# Designing a nanobody against a bacterial response regulator

The starting design is a 124-residue nanobody (VHH) that sits across helices and neighboring loops of its target, a bacterial response regulator. All structures and outcomes here are computed predictions, so measurements could tell a different story.

Target sequence: MTSEAKRILVIEDDQQVRKLFQVKLSRLGYVVDEASDGNEGLSSCQKNRYDLVITDLVMPEKEGIETIIELKKDYSDIKIIAISGGGRLDPSNYLNIAKKLGANRVFTKPVEWDQMIEAVEKLTSEA

Starting design: QVKLEESGGGLVQAGGSLRLSCAASERYAMSHNMAWFRQAPGAEREFVAVILPRGGRPYYADSVKGRFTISRDNAKVTVYLQMNNLKREDTAVYFCAVFVRRKNKGQMIVSTYWGQGTQVTVSS

The two are predicted to dock like this:
Amino acid sequence: MTSEAKRILVIEDDQQVRKLFQVKLSRLGYVVDEASDGNEGLSSCQKNRYDLVITDLVMPEKEGIETIIELKKDYSDIKIIAISGGGRLDPSNYLNIAKKLGANRVFTKPVEWDQMIEAVEKLTSEA
Amino acid sequence: QVKLEESGGGLVQAGGSLRLSCAASERYAMSHNMAWFRQAPGAEREFVAVILPRGGRPYYADSVKGRFTISRDNAKVTVYLQMNNLKREDTAVYFCAVFVRRKNKGQMIVSTYWGQGTQVTVSS
Repeated sequence: MTSEAKRILVIEDDQQVRKLFQVKLSRLGYVVDEASDGNEGLSSCQKNRYDLVITDLVMPEKEGIETIIELKKDYSDIKIIAISGGGRLDPSNYLNIAKKLGANRVFTKPVEWDQMIEAVEKLTSEA
Repeated sequence: QVKLEESGGGLVQAGGSLRLSCAASERYAMSHNMAWFRQAPGAEREFVAVILPRGGRPYYADSVKGRFTISRDNAKVTVYLQMNNLKREDTAVYFCAVFVRRKNKGQMIVSTYWGQGTQVTVSS
């Protein structure tokens, strides 16, 4: 059992983006689970305890906003990073909703990996 | 492209109520997240409430929870914001937004469309 390793869930419908997160975070020593939509992500949280959830806001099935709200309702201390595609134009307001509803950090895609890793390290360290 | 038109703003005494309306020009707007934001003079635009398309689930900023209610009427292609127990700090221009999810160059993106805003002024 690897209970000492920090456990991260990545919720992202784009398989290539999801795999990129998995590879980068696993190389840093995190145990990384993947989900392709918010419903799968919420189901995963019922089965496993995560130190951090990274979720895309714009997904075909369950909206990332709804996912964040349900996570914070059920796991009030869970740490959440929200990401949103669509470039730099007008994603800030959608990310603002995510922040106000419980996300700890928000990023636009493409993510700046140095900043993402820093956020992951901060949020998975002692609260 | 969808156009949004807000109405229902005005001057109201503290403790009073107003109901804002946001009519959308395209029915497909009802299939997307719709929200109210507000902007006081000199401040950044801030989130007020959002309503999800399926089930019509509403969510609120903490500052308005319990006082404001967002709802939608799919037949009238309209979203409402019922504002009760208004306070001076609620004074702002209120904007309706729709967050249209669509595919662009193989990626899912959000295109945000805004109304022109409606002024709400709460007097002491």

Numbering is sequential along each chain and follows no antibody scheme. The binder's framework residues F37, F47 and W114 cover a helical patch formed by target N93, I97, K100 and L101. In CDR1, N33 hydrogen-bonds to target Y94. CDR2 meets target E66, I69 and L101, while CDR3 reaches target V58, M59, E63, Y94 and I97. Each round is compared with the parent sequence, meaning the best design so far.

Round 1. The substitutions are Y to W at position 59, F to L at 99 and V to N at 110. The variant is predicted to be a severely compromised binder and is dropped. In the parent sequence, these residues cover target I69, L101, Y94, I97 and V58. The variant cannot be placed reliably, so disruption of this largely hydrophobic packing is only a plausible cause.

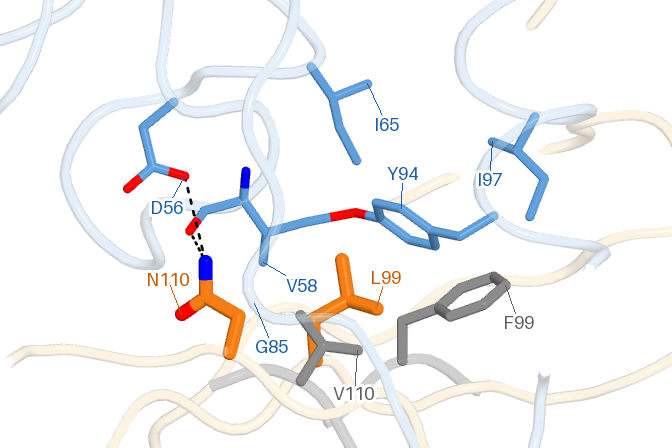
V110N and F99L near target V58, Y94 and I97, with old side chains in gray, new ones in orange and target residues in blue. Dashes in these pictures mark polar contacts in a single prediction; the description keeps to bonds found in a majority of the models.

Round 2. I changes to V at position 109 in CDR3. The modeled complex suggests essentially unchanged binding, and the parent sequence stays. Isoleucine grazes target V58 and G86, and valine grazes V58 and G87. With so little contact, one carbon fewer seems to matter little.

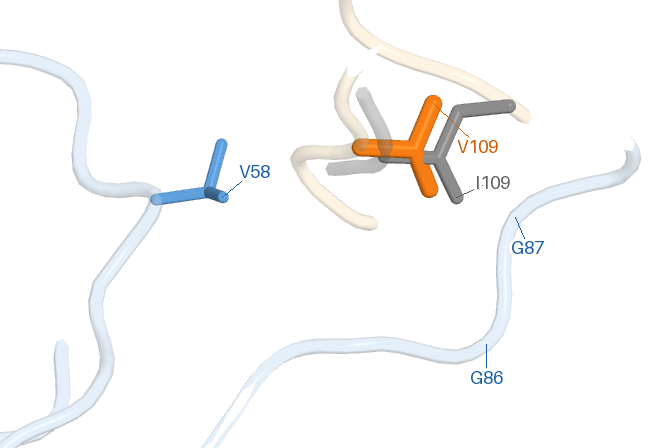
I109V beside target V58, G86 and G87.

Round 3. I changes to L at position 109 and T to K at 112. As a result, much predicted affinity is lost, and neither is kept. Both original CDR3 residues make only glancing contact, I109 with target V58 and G86, and T112 with target D90. The variant has no dependable placement, and the contacts do not explain the loss.

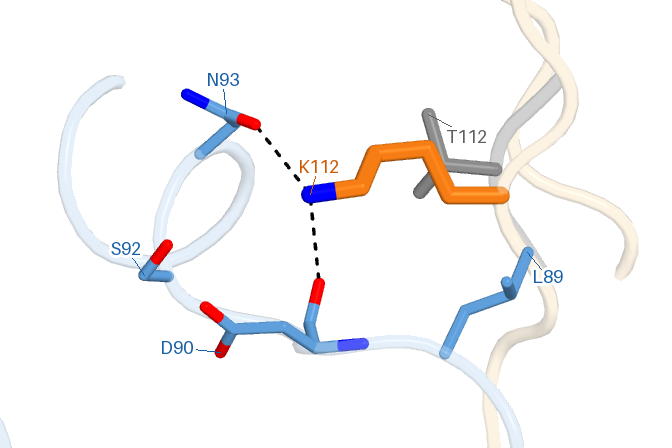
T112K near target L89, D90 and N93.

Round 4. CDR3 takes R to H at position 101, M to I at 108 and V to F at 110. The set reads as a loss for predicted binding and is discarded. H101 and I108 still meet target V58, but histidine lacks arginine's salt bridge to target E63 and its hydrogen bond to the M59 backbone. F110 keeps target Y94 and trades V58 for P91. The lost polar contacts or the added bulk could be responsible.

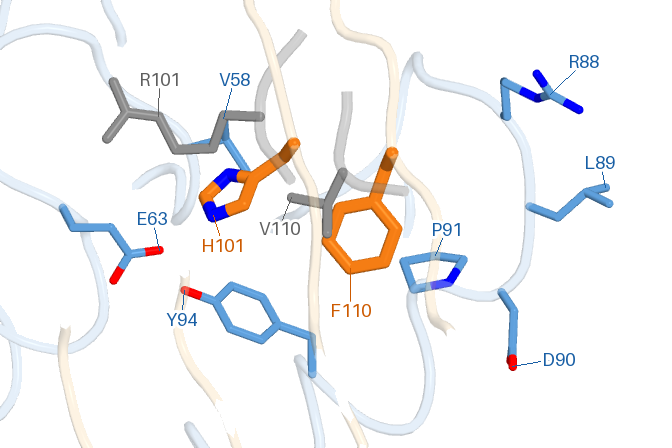
V110F and R101H with target V58, E63, P91 and Y94.

Round 5. I changes to V at position 109 and S to D at 111. Set against the parent sequence, the variant has superior predicted binding, and both substitutions carry forward. Binder D111 hydrogen-bonds to the backbone of target R88, where serine had no steady partner. V109 now lies along target G85, G86 and G87, and binder V110 gains a backbone hydrogen bond with G85. Since valine alone is neutral in round 2, the aspartate probably makes the difference by anchoring CDR3 to this glycine-rich loop.

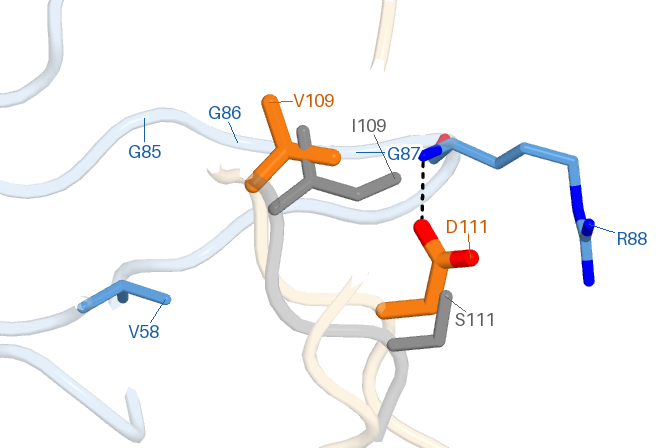
I109V and S111D along target G85 to R88.

Round 6. The substitutions are Y to L at position 59, D to E at 111 and Y to W at 113. In prediction, this variant behaves as a far poorer binder, so it is set aside. In the parent sequence, Y59 rests against target I69 and L101, D111 bonds to the R88 backbone, and Y113 has no steady contact. A longer acid at 111 might misalign that bond, but the new complex is too uncertain to tell.

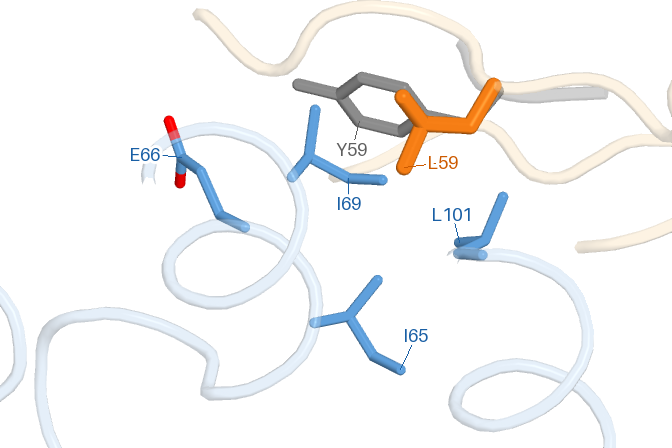
Y59L near target E66, I69 and L101.

Round 7. N changes to P at position 33 in CDR1. The modeled complex suggests tighter binding, and proline joins the parent sequence. Asparagine's hydrogen bonds to target E63 and Y94 give way to packing against Y94. Binder F99 gains contact with target N93, and V110 with target P91, although R101 loses its bond to the target M59 backbone. A compact nonpolar ring appears to suit the spot beside this tyrosine better than an amide does.

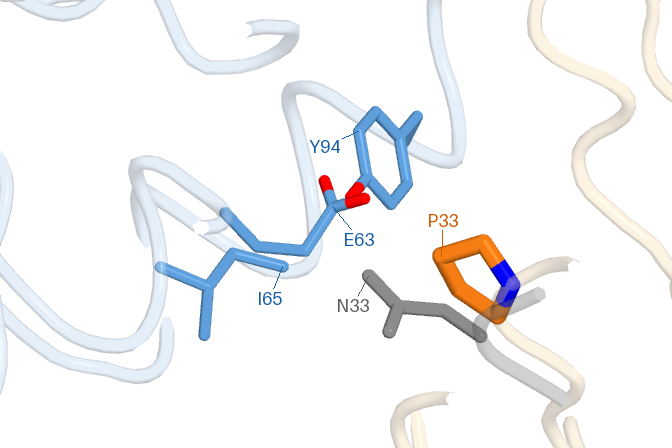
N33P beside target E63, I65 and Y94.

Round 8. CDR3 takes Q to Y at position 107 and M to V at 108. Predicted affinity falls as a result, and the pair is dropped. Glutamine hydrogen-bonds to target D14, whereas tyrosine leans on target G85 and K109. Position 108 keeps its contact with target V58, but binder R101 loses its packing against target E63. The missing D14 bond may contribute, though neither substitution is tested alone.

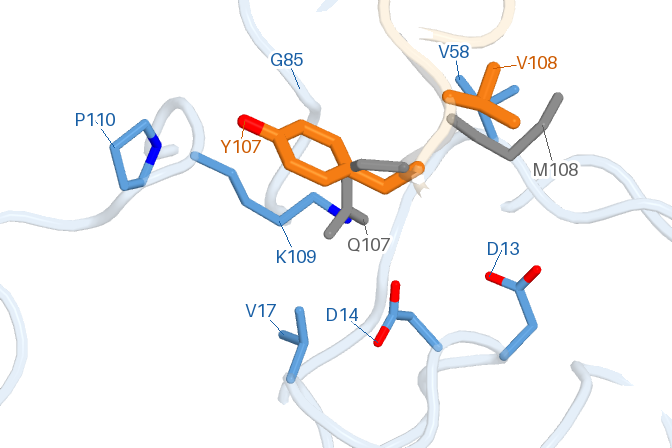
Q107Y and M108V with target D14, V58, G85 and K109.

Round 9. R changes to P at position 101, Q to K at 107 and V to L at 110. Together they are a loss for modeled binding, and the parent sequence stands. P101 touches target V58 but cannot form the salt bridge to E63, and K107 only brushes target D14. L110 adds contact with target V58 and keeps the backbone bond to G85 but loses that to G87. The extra packing apparently fails to offset the lost polar contacts.

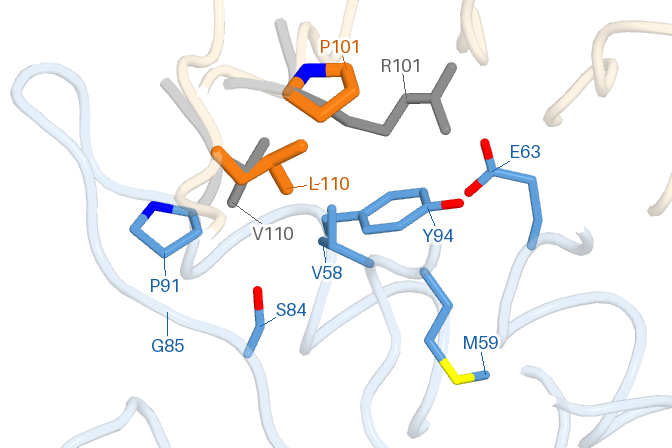
V110L and R101P among target V58, E63, G85 and Y94.

Round 10. F changes to L at position 99 and V to I at 109. Compared with the parent sequence, predicted binding is inferior, and neither is retained. The phenylalanine spans target N93, Y94 and I97, while the smaller leucine reaches only Y94. I109 loses contact with target G85, and binder V110 loses its backbone bond there, although R101 regains its bond to target M59. Thinner coverage of either the helix or the loop could explain the result.

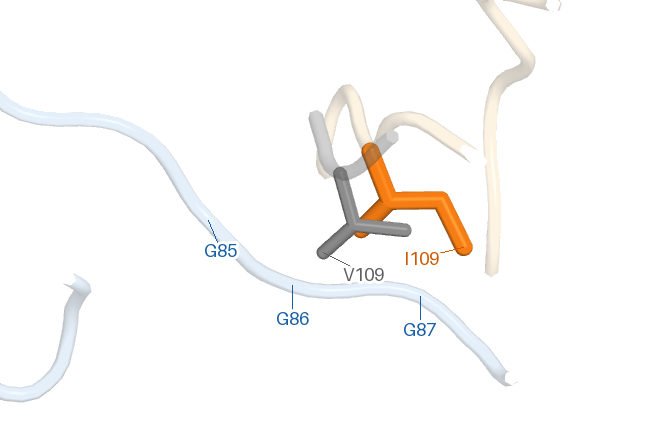
V109I against target G85, G86 and G87.

Round 11. CDR2 takes L to F at position 52, R to K at 54 and Y to S at 59. The variant is a weaker binder in prediction and is not kept. F52 adds target I65 and I69 to leucine's contacts, and K54 loses a faint contact with target E61. S59 keeps target L101 but gives up I69, and binder V50 comes away from target I97. Removing the ring at 59 may cost more than adding one at 52 returns.

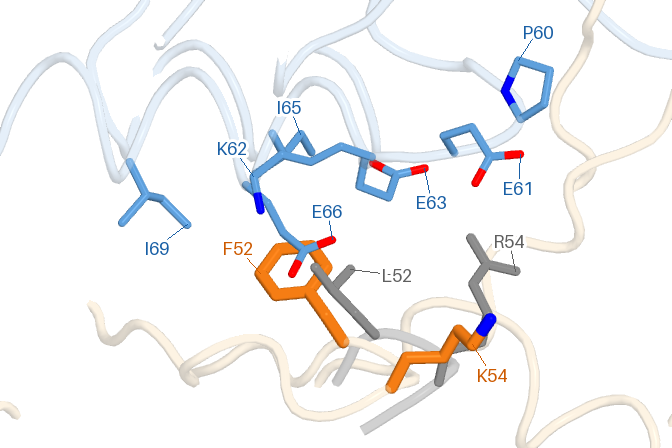
L52F and R54K near target E61, E63, I65, E66 and I69.

Round 12. The substitutions are P to G at position 53, G to R at 55 and R to K at 101. The modeled complex points to tighter binding, and all three carry forward. K101 gives up the salt bridge to target E63, stays against V58 and hydrogen-bonds to the backbone of M59 and P60. Binder D111 and T112 gain contacts with target R88, including backbone pairing by T112, while some contacts with target L89 and D90 fade. Backbone carbonyls are good partners for lysine's amino group, but the credit is uncertain: positions 53 and 55 make no steady contact yet could reshape CDR2.

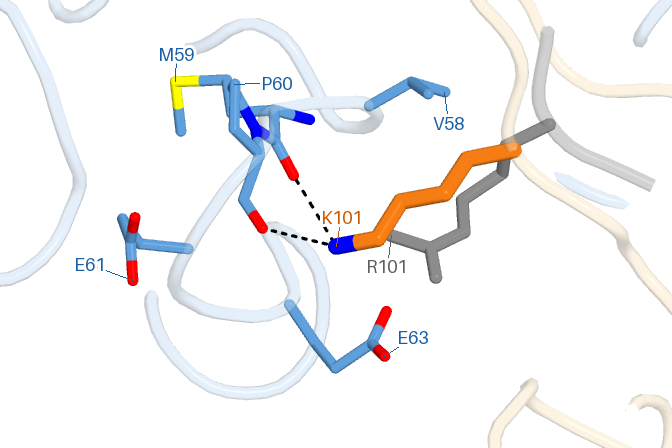
R101K beside target V58, M59, P60 and E63.

Round 13. CDR2 takes L to G at position 52, G to L at 53 and R to I at 57. Predicted affinity drops sharply, and the set is discarded. G52 loses leucine's contacts with target I65 and E66, though L53 now reaches both, along with E63. I57 offers nothing in place of the salt bridge to target E66, and binder T112 loses its bonds to target R88. Relocated hydrophobic contact seems unable to cover these losses.

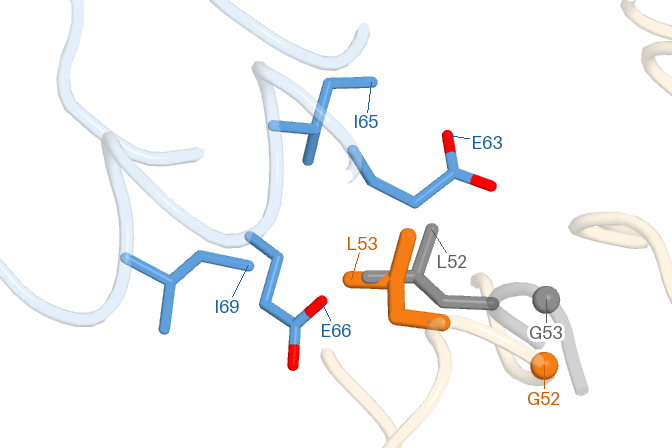
G53L and L52G near target E63, I65 and E66.

Round 14. D changes back to S at position 111. This is a large loss for predicted binding, so aspartate stays. Serine loses the hold on target R88 and merely skims L89. Its binder neighbors loosen too: V109 leaves target G87, and V110 and T112 lose backbone bonds to target G85 and R88, respectively. This single substitution supports the inference that D111 holds the whole stretch in register.

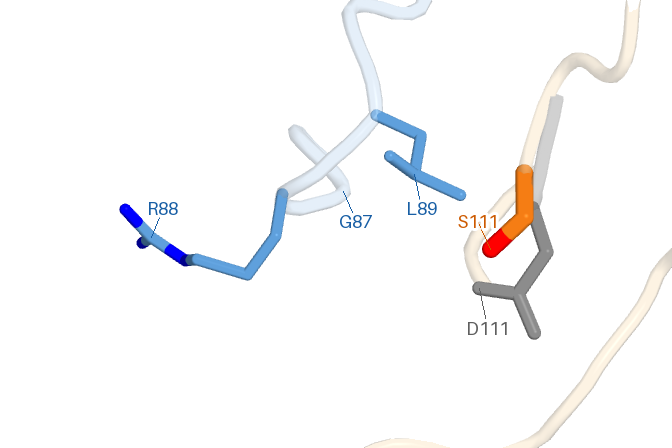
D111S beside target G87, R88 and L89.

Round 15. R changes to N at position 57, V to L at 110 and T to M at 112. Against the parent sequence, computed binding is far inferior, and none is kept. N57 replaces the salt bridge to target E66 with a hydrogen bond. L110 loses target P91 and the G85 backbone bond, and M112 leaves target R88 and L89 for N93. Binder R55 and R102 also end up near target K62 and R88, respectively, so repulsion between like charges may add to the cost.

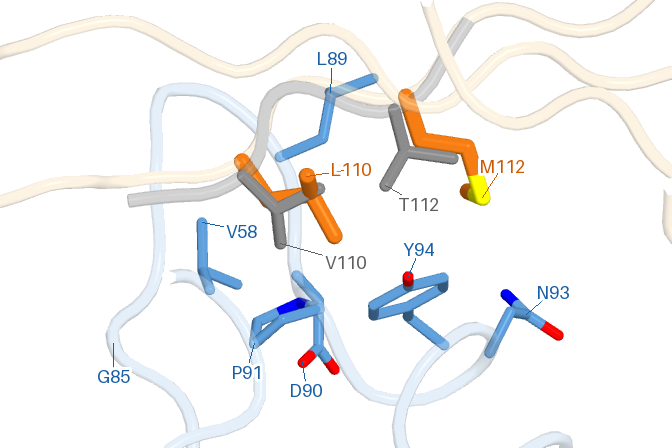
V110L and T112M with target G85, L89, P91, N93 and Y94.

Round 16. CDR3 takes V to Q at position 109, D to W at 111 and Y to D at 113. The variant is predicted to be a heavily compromised binder and is dropped. Q109 bonds to the target G86 backbone, D113 forms a salt bridge with target R88, and binder Q1 also reaches R88. However, W111 lies against target G87 and R88 without aspartate's hydrogen bond, and binder T112 loses its bonds to R88. The new contacts appear to be worth less than the backbone recognition they replace.

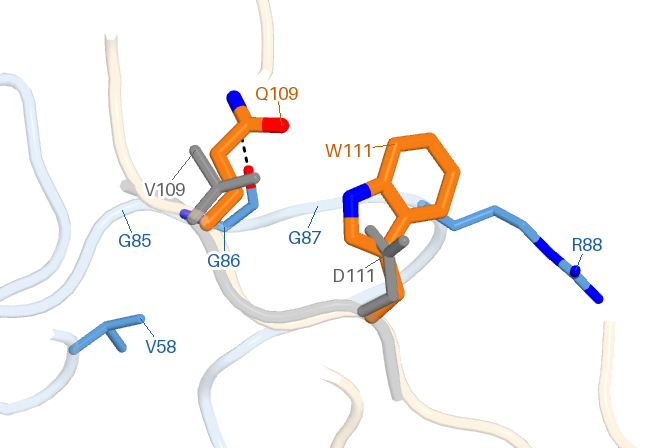
V109Q and D111W along target G85 to R88.

The best design overall comes from round 12. It carries N33P, P53G, G55R, R101K, I109V and S111D, has a confidently modeled interface, and is predicted to bind far better than the starting design.

Final design: QVKLEESGGGLVQAGGSLRLSCAASERYAMSHPMAWFRQAPGAEREFVAVILGRRGRPYYADSVKGRFTISRDNAKVTVYLQMNNLKREDTAVYFCAVFVKRKNKGQMVVDTYWGQGTQVTVSS

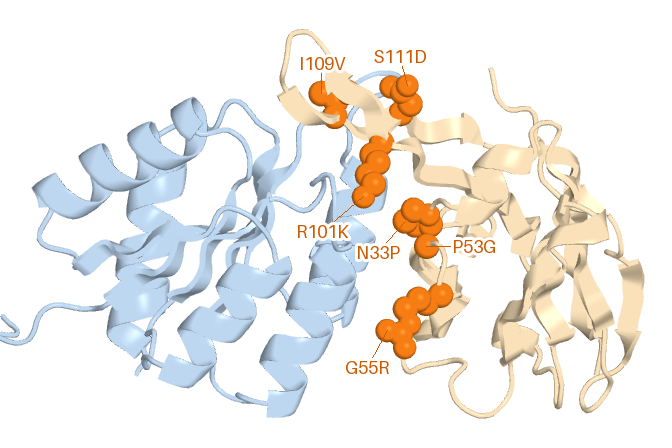
The whole final complex, with the target in pale blue, the binder in pale orange and side chains that differ from the start as orange spheres.

The predictions favor a binder whose CDR3 follows the backbone of target G85 to R88. Aspartate at binder position 111 has the clearest support, flanked by compact valines at 109 and 110 and threonine at 112. Proline at 33, against target Y94, is also supported by a single substitution.

Elsewhere the evidence comes from contacts and grouped substitutions. It favors binder aromatics at 37, 47, 59, 99 and 114 over the target's helices, leucine at 52 and arginine at 57 by target E66, lysine at 101 toward the target M59 and P60 backbone, and glutamine at 107. The predictions argue against shrinking the rings at 59 or 99, removing the positive charge at 57 or 101, enlarging residues 109 to 112, and above all giving up the aspartate's hold on the target R88 backbone.